The target is a methyltransferase domain-containing protein from Mucoromycota: MTPQKDNWSANKYAKHASFVPKLGSVILDKLDPQSNEHVLDFGCGDGVLTKLLASKTRCVTGIDASQAMIDHARQDDAPQNVSYHTVNGYDLDTWFDAHEKAGPYDAVFSSATLHWLKEDPIKAIRNIHHVLKPQGRFVAEFGGFMNCGEVKTALVHALNKRGIDGNAASPWFFPSAEHYSHLLVENGFEVKEAELVPRMTELNTDIKGWIETFGFAFLERLANEQERAQVAQEVQDYLQPSFQREDGKWFIMYVRLRVIAVKK

The starting binder is a nanobody, numbered sequentially along its chain: QVQLQESGGGLVQAGGSLRLSCAASGTLFRFNYMGWYRQAPGKERELVAGIFIDEDSFYADSVKSRFTISRDNAKNTVYLQMNSLKPEDTAVYYCAAERGGGESYAYWGQGTQVTVSS

This is the structural model for those sequences.
């Protein structure tokens, strides 16, 4: 396995609210969009992949819960066949039912979004099912089981030692392929593909830099900046024996869950 | 409790300049996004400009080249320098902020009036 270089700045990843690097268009290729299709981009962010979808389809609807991301997407020379909407994924069904020109969609595409929907992943699945045509497809890639598991485990442990519930601090839903497939089948989908894709990834920074960017939900449980810095250093020291290479470079294990499912 | 406080609004003649400020208080974290929005009488609230924590910024077409957004991350404060003001810039200007990191909740200020006389 050749290590993937992490092509991020701490601020750019914080801006996009995603720590799972996008792998170009691999998941988009698996979607295989057709020129006559109407696709929903679930969690479209600032519209980078949405514009690519638009070049291959009849039209695309992009939704994201962040008004900032939608505003940015609208200002970035949006194609004529794209519409952007500020919609919380948990409210997708209500939004859909209220809009005469919304779908139903031939496909729902989602990249780097679903691991944030920790509070009710089943509601998210049901909403996606609700807006699809019969036999429409759901194609997604997001953080799965063991994604950044070494860093997450060390952060949880460091908080637990201080009397803080570390698991409760985690903002993420990282399911196994088996569990997510079960949720999909129970909610009206036939699963065509579900796989975990591990990526040994070289960081541009050390582990402290990564935590300051992506692990802030854990650090925010601490009282002040000094304690936050102390925990970040503690986690880095704990991981050093196995995650710092001989040349001093730091690595992390990202794991993506890729899913292709069809509405029954 | 997080609060956003706008300042720097007022009455100005066409062609003039104003600088708006918005300071966040009641939080230990910095916002990934801060932005300015405006609402003229009888119109919907619209984007004016936004800026991310890495200072990547964007603008509505109607204000490009005339307005400049900036931020001071140490003070959790966003600024809007408004030059070459026109009567159509008359509106209540609102500051908004988002934490980021998957959190979708936006915080809003109470607004400040900008009036541009002809």

Every structure and outcome here is a prediction model's view of the interface, not a laboratory measurement.

## Mutant 1: F58->Y/G100->L

Problem: Does the binder gain or lose predicted affinity with F58->Y/G100->L?

Solution: It loses a great deal, so the starting design remains our baseline. Binder F58, in CDR2, rests against the target's helical D71, H72 and Q75, while G100, in CDR3, has no steady partner. The mutations add a hydroxyl to the ring and bulk to the loop, but the mutant cannot be placed reliably, so we cannot tell which hurts.

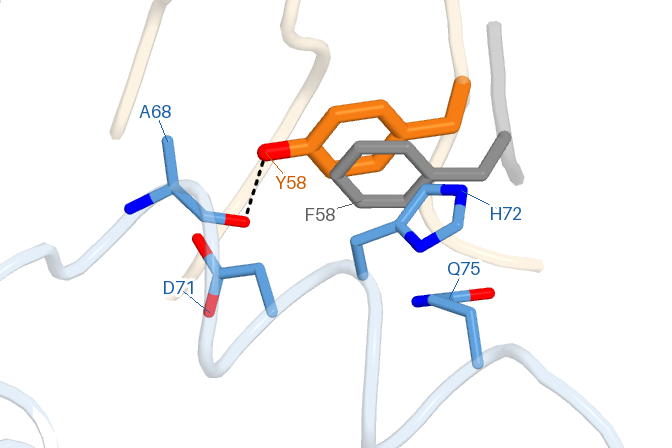
F58->Y beside target D71, H72 and Q75, with the old side chain gray, the new one orange and target residues blue. In every panel, a dashed line is a polar contact in that particular model; the discussion ignores those that don't recur across predictions.

## Mutant 2: F58->M/Y59->H

Problem: Is there any binding benefit from F58->M/Y59->H?

Solution: Neither benefit nor harm is predicted, and the baseline stays. Binder M58 keeps the ring's partners, target D71, H72 and Q75, suggesting that a flexible hydrophobic side chain can serve here. Binder Y59 only grazes target Q75, whereas H59 makes a backbone hydrogen bond to it. Meanwhile, framework L47 loses its contact with that glutamine, perhaps offsetting the new bond.

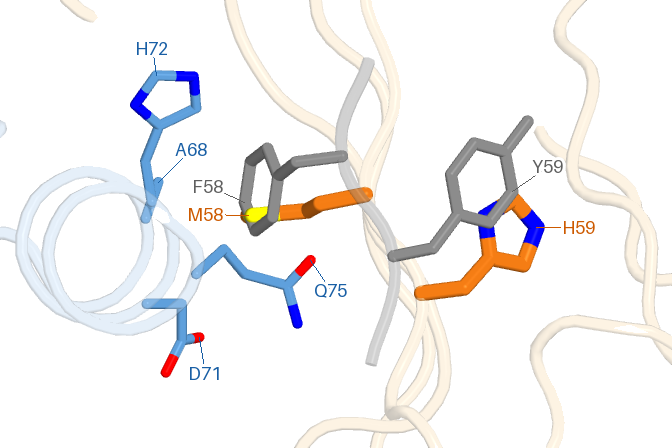
F58->M/Y59->H near target D71, H72 and Q75.

## Mutant 3: F52->L/F58->Y

Problem: Which direction does predicted binding move with F52->L/F58->Y?

Solution: Sharply downward. In the baseline, CDR2's F52 nestles among target K15, A68, M69 and H72, sharing the histidine with binder F58. Leucine may fill that space less well, or tyrosine's hydroxyl may be unwelcome nearby. Without a trustworthy mutant structure, both remain guesses.

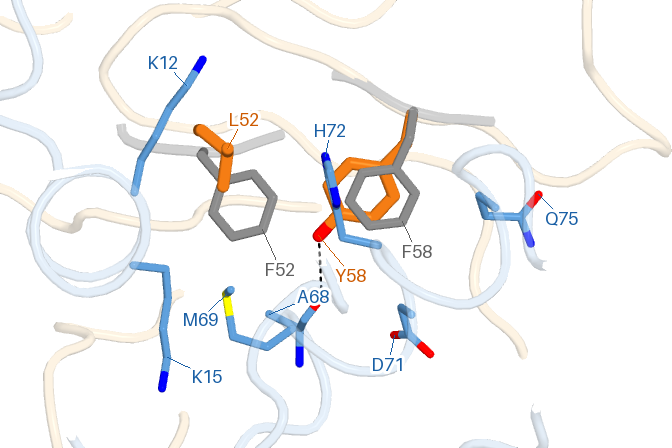
F52->L/F58->Y with target K15, A68, M69, D71, H72 and Q75.

## Mutant 4: F58->Y/G101->P/G102->N

Problem: Say we put F58->Y/G101->P/G102->N into the binder. Gain, loss, or no real change?

Solution: A large predicted loss. Both CDR3 glycines lightly brush target A17 and W116 in the baseline. Replacing them restricts the loop's backbone, while position 58 changes against the target helix. No dependable binding arrangement emerges, so contacts cannot separate these effects.

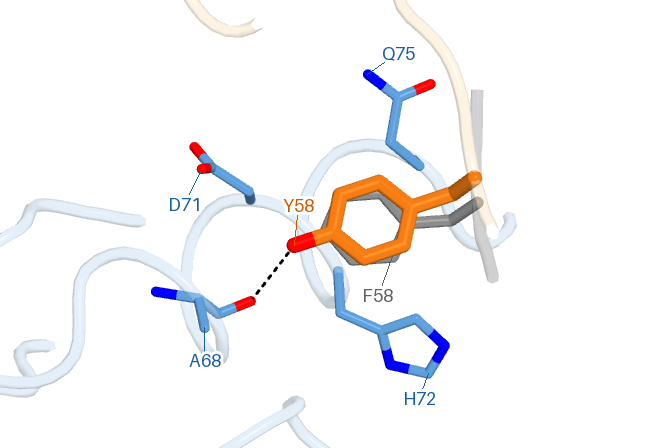
F58->Y against target A68, D71, H72 and Q75.

## Mutant 5: Y33->E/S104->R

Problem: Does the Y33->E/S104->R mutant gain or lose affinity?

Solution: It is predicted to lose heavily. Binder Y33, in CDR1, lies against target A68, and S104, in CDR3, against target A65. Alanine's methyl group offers nothing to a charge, which may disfavor these replacements, though the mutant's placement is too uncertain to confirm that.

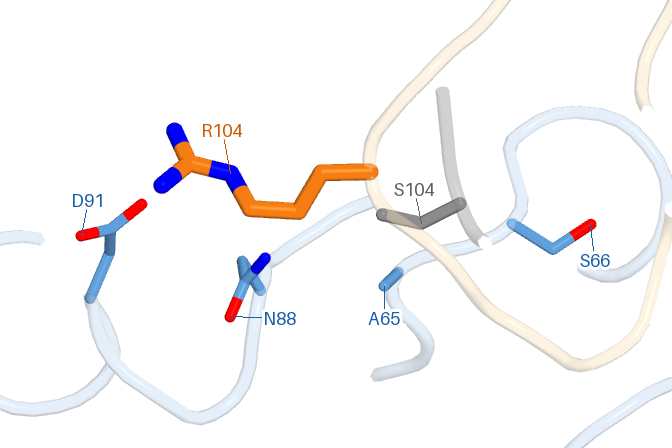
S104->R overlaid on the baseline pose, near target A65, S66, N88 and D91.

## Mutant 6: I53->M/E98->L/S104->Y

Problem: Does binding benefit from I53->M/E98->L/S104->Y?

Solution: No, the combination is a severe predicted liability. CDR3's E98 hydrogen-bonds to target S66 and the backbone of Q67 and A68, which a leucine side chain cannot do. That is a plausible cause, but binder I53, against target N11, and binder S104, against target A65, also change, and the model finds no convincing fit.

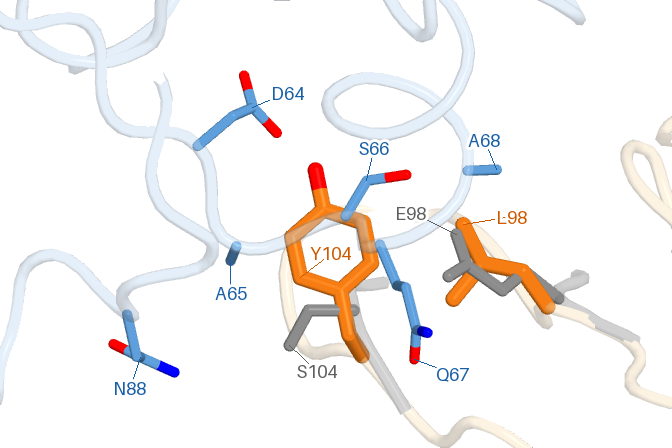
E98->L/S104->Y overlaid on the baseline pose, with target A65, S66, Q67 and A68.

## Mutant 7: F52->Y/G101->M

Problem: Which way does computed binding move with F52->Y/G101->M?

Solution: Far downward. Binder position 52 acquires a hydroxyl in a partly nonpolar site that includes target A68 and M69. Binder G101, which skims target A14, A17 and W116, acquires a long side chain. Either could be awkward, but the mutant yields no reliable contacts to judge by.

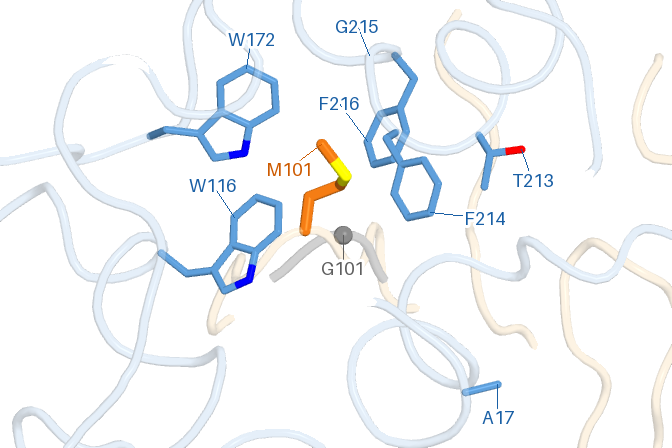
G101->M near target A17, W116, F214 and F216.

## Mutant 8: F31->Y/G101->P

Problem: Suppose the binder carries F31->Y/G101->P. Gain, loss, or no real change?

Solution: A predicted gain, and this mutant becomes the baseline. Where glycine made only glancing contact, binder P101 sits against target W116 and F214. Proline's rigid, nonpolar ring suits aromatic surfaces and may steady CDR3. The pose shifts: binder F29 picks up target L219, while binder N32 loses its hydrogen bonds to the backbone of target A14 and K15. CDR1 position 31 has no steady contact before or after, so proline looks the likelier contributor, although it is not tested alone. Mutant 4 also contained it, a reminder that a losing combination does not condemn every member.

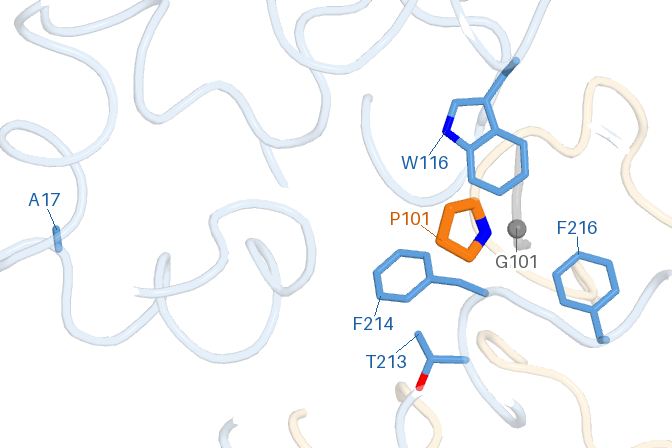
G101->P beside target W116, T213 and F214.

## Mutant 9: F58->Y/G102->N

Problem: Any binding benefit from F58->Y/G102->N on this baseline?

Solution: None; predicted binding falls steeply. Binder F58 still meets target D71, H72 and Q75 in the baseline, and binder G102 just reaches target W116. The mutant has no credible docking, leaving the cause open. This pair also appears in mutant 4 and may explain that loss.

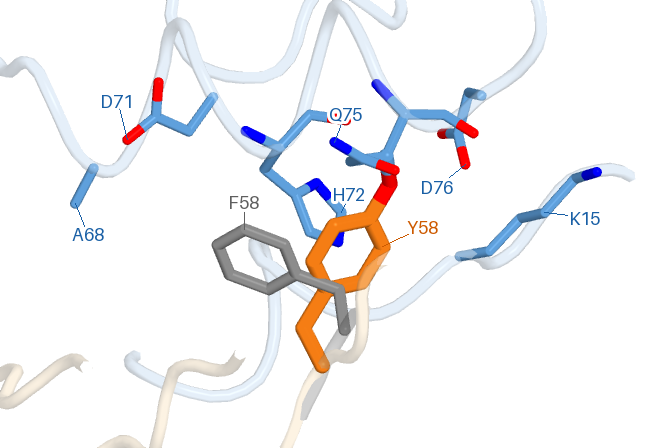
F58->Y among target K15, D71, H72 and Q75.

## Mutant 10: F58->Y/E103->Y

Problem: Where does predicted binding go with F58->Y/E103->Y?

Solution: Downward, so neither mutation is kept. Binder Y58 hydrogen-bonds to the backbone of target A68 and retains D71, but gives up H72 and Q75. In CDR3, E103 hardly reaches target S66 and F216, whereas Y103 lies against target P171, F216 and A217. As the pose shifts, binder Y37 gains target Q67 and binder L28 loses target R228. The new contacts may not repay the lost packing along the helix.

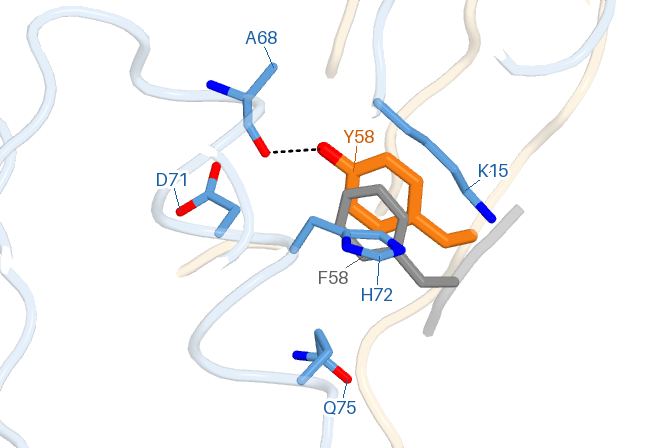
F58->Y with target A68, D71, H72 and Q75.

## Mutant 11: F29->N/R99->E/S104->R

Problem: Is affinity gained or lost with F29->N/R99->E/S104->R?

Solution: Much of the predicted affinity is lost. CDR1's F29 leans on target F216, L219, E220 and R228; the smaller, polar N29 merely grazes target F216 and E225. CDR3's R99 forms a salt bridge with target E220, whereas E99 brings like charges together. Binder L28 also loses target R228. These costs apparently outweigh the gains at binder position 104, where serine's faint contacts give way to arginine's salt bridge with target D64 and packing against S66.

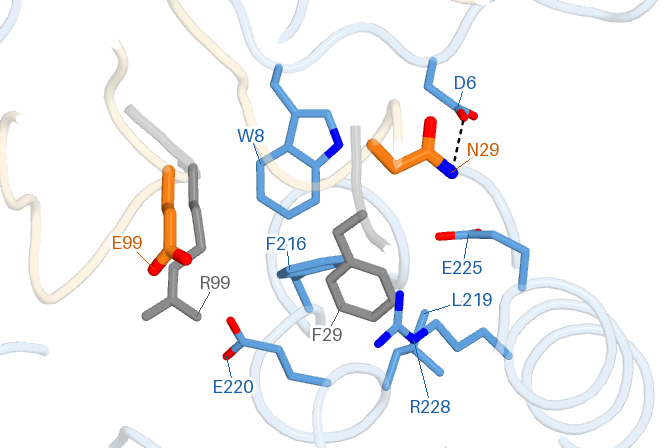
F29->N/R99->E near target F216, L219, E220 and R228.

## Mutant 12: F29->Y/F52->Y/P101->Q

Problem: Say we introduce F29->Y/F52->Y/P101->Q. Gain, loss, or no real change?

Solution: A large computed loss. Three binder packing residues become more polar: F29 beside target F216 and L219, F52 beside target H72, and P101 beside target W116 and F214. Weaker hydrophobic packing and a looser CDR3 are reasonable suspects, but the complex is too uncertain to show either.

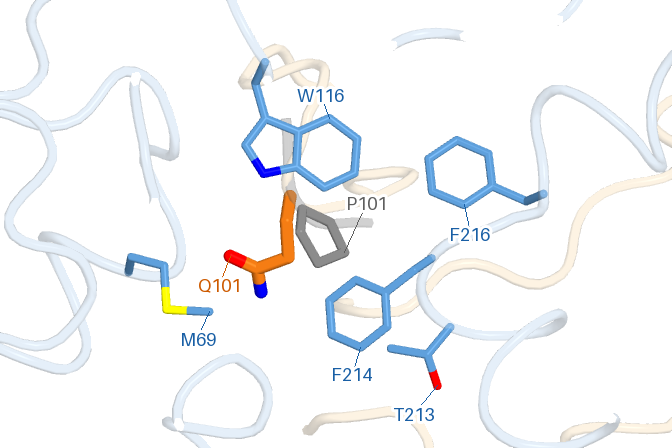
P101->Q overlaid on the baseline pose, near target W116, F214 and F216.

## Mutant 13: D56->I/E103->Y/A106->I

Problem: Does D56->I/E103->Y/A106->I bring any binding benefit?

Solution: Yes, a predicted benefit, and all three mutations enter the baseline. Binder Y103 settles against target F216, a more natural partner for an aromatic ring than for glutamate. Also in CDR3, I106 reaches target Q67, where alanine had no steady contact, and S104 closes on target A65. In CDR2, I56 only brushes target N11, much as aspartate did. No mutation earns sole credit, but Y103's presence here points suspicion toward Y58 in mutant 10.

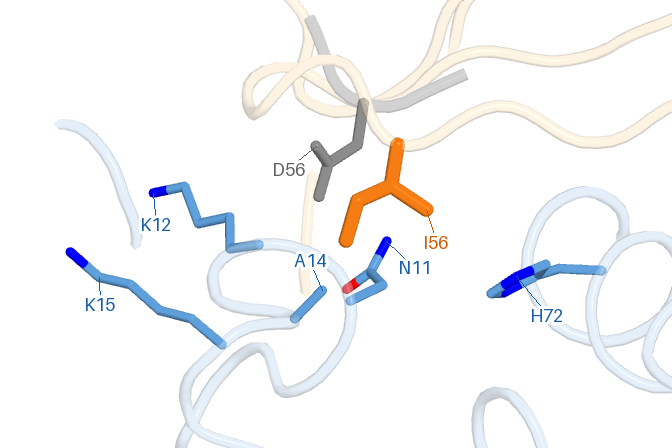
D56->I near target N11, K12 and K15.

## Mutant 14: F52->L/F58->Y/G100->L

Problem: In which direction does F52->L/F58->Y/G100->L move modelled binding?

Solution: Steeply downward, and the baseline stands. There, binder F52 contacts target M69 and H72, binder F58 contacts target D71, H72 and Q75, and binder G100 has no stable partner. As with mutants 1 and 3, the model cannot settle on a placement. Disturbing the CDR2 rings is a plausible but unproven cause.

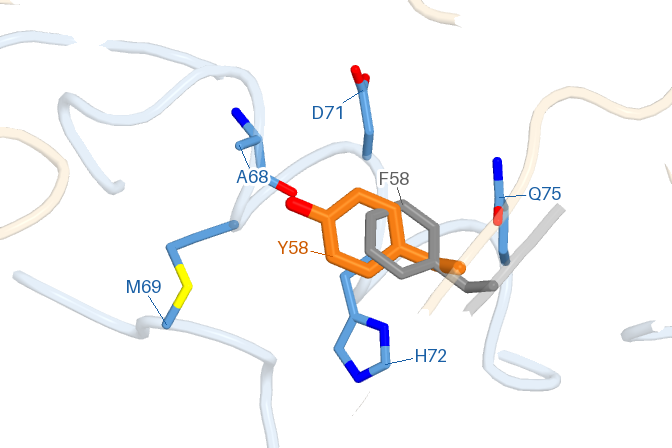
F58->Y beside target M69, D71, H72 and Q75.

## What this target wants

The best design is mutant 13, carrying F31->Y/D56->I/G101->P/E103->Y/A106->I: QVQLQESGGGLVQAGGSLRLSCAASGTLFRYNYMGWYRQAPGKERELVAGIFIDEISFYADSVKSRFTISRDNAKNTVYLQMNSLKPEDTAVYYCAAERGPGYSYIYWGQGTQVTVSS

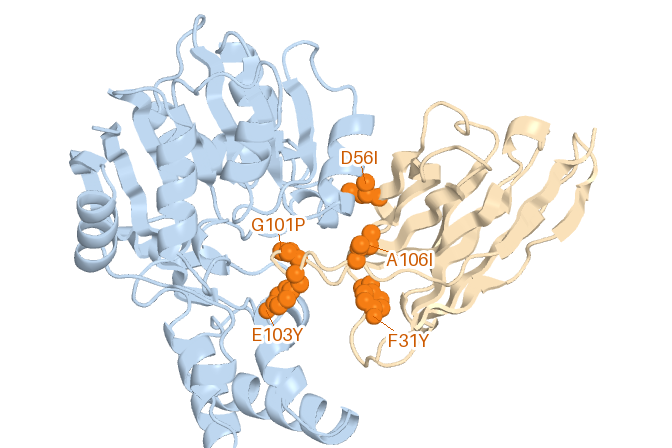
The whole final complex, with the target pale blue, the binder pale orange and side chains that differ from the start as orange spheres.

Its predicted binding is far better than the starting design's, with moderate confidence in the interface.

The predictions favor hydrophobic side chains against the target's helical stretch from A68 to Q75. Binder F52 and F58 supply them, with methionine apparently tolerated at 58, supported by binder Y33 and L47. Polar anchors persist too: binder Y37 hydrogen-bonds to target D71, binder E98 to target S66 and the adjoining backbone, and positively charged binder R99 pairs with target E220.

Around target F214 and F216, the predictions favor rings, namely binder F29, P101 and Y103, while the binder's nonpolar I106 adds packing against target Q67.

They disfavor combinations that reverse the charge at binder position 99, remove the carboxylate at 98, replace F52, or make 29 or 101 more polar. Tyrosine at 58 also deserves caution: it is never tested alone, but every mutant carrying it is predicted to bind less well.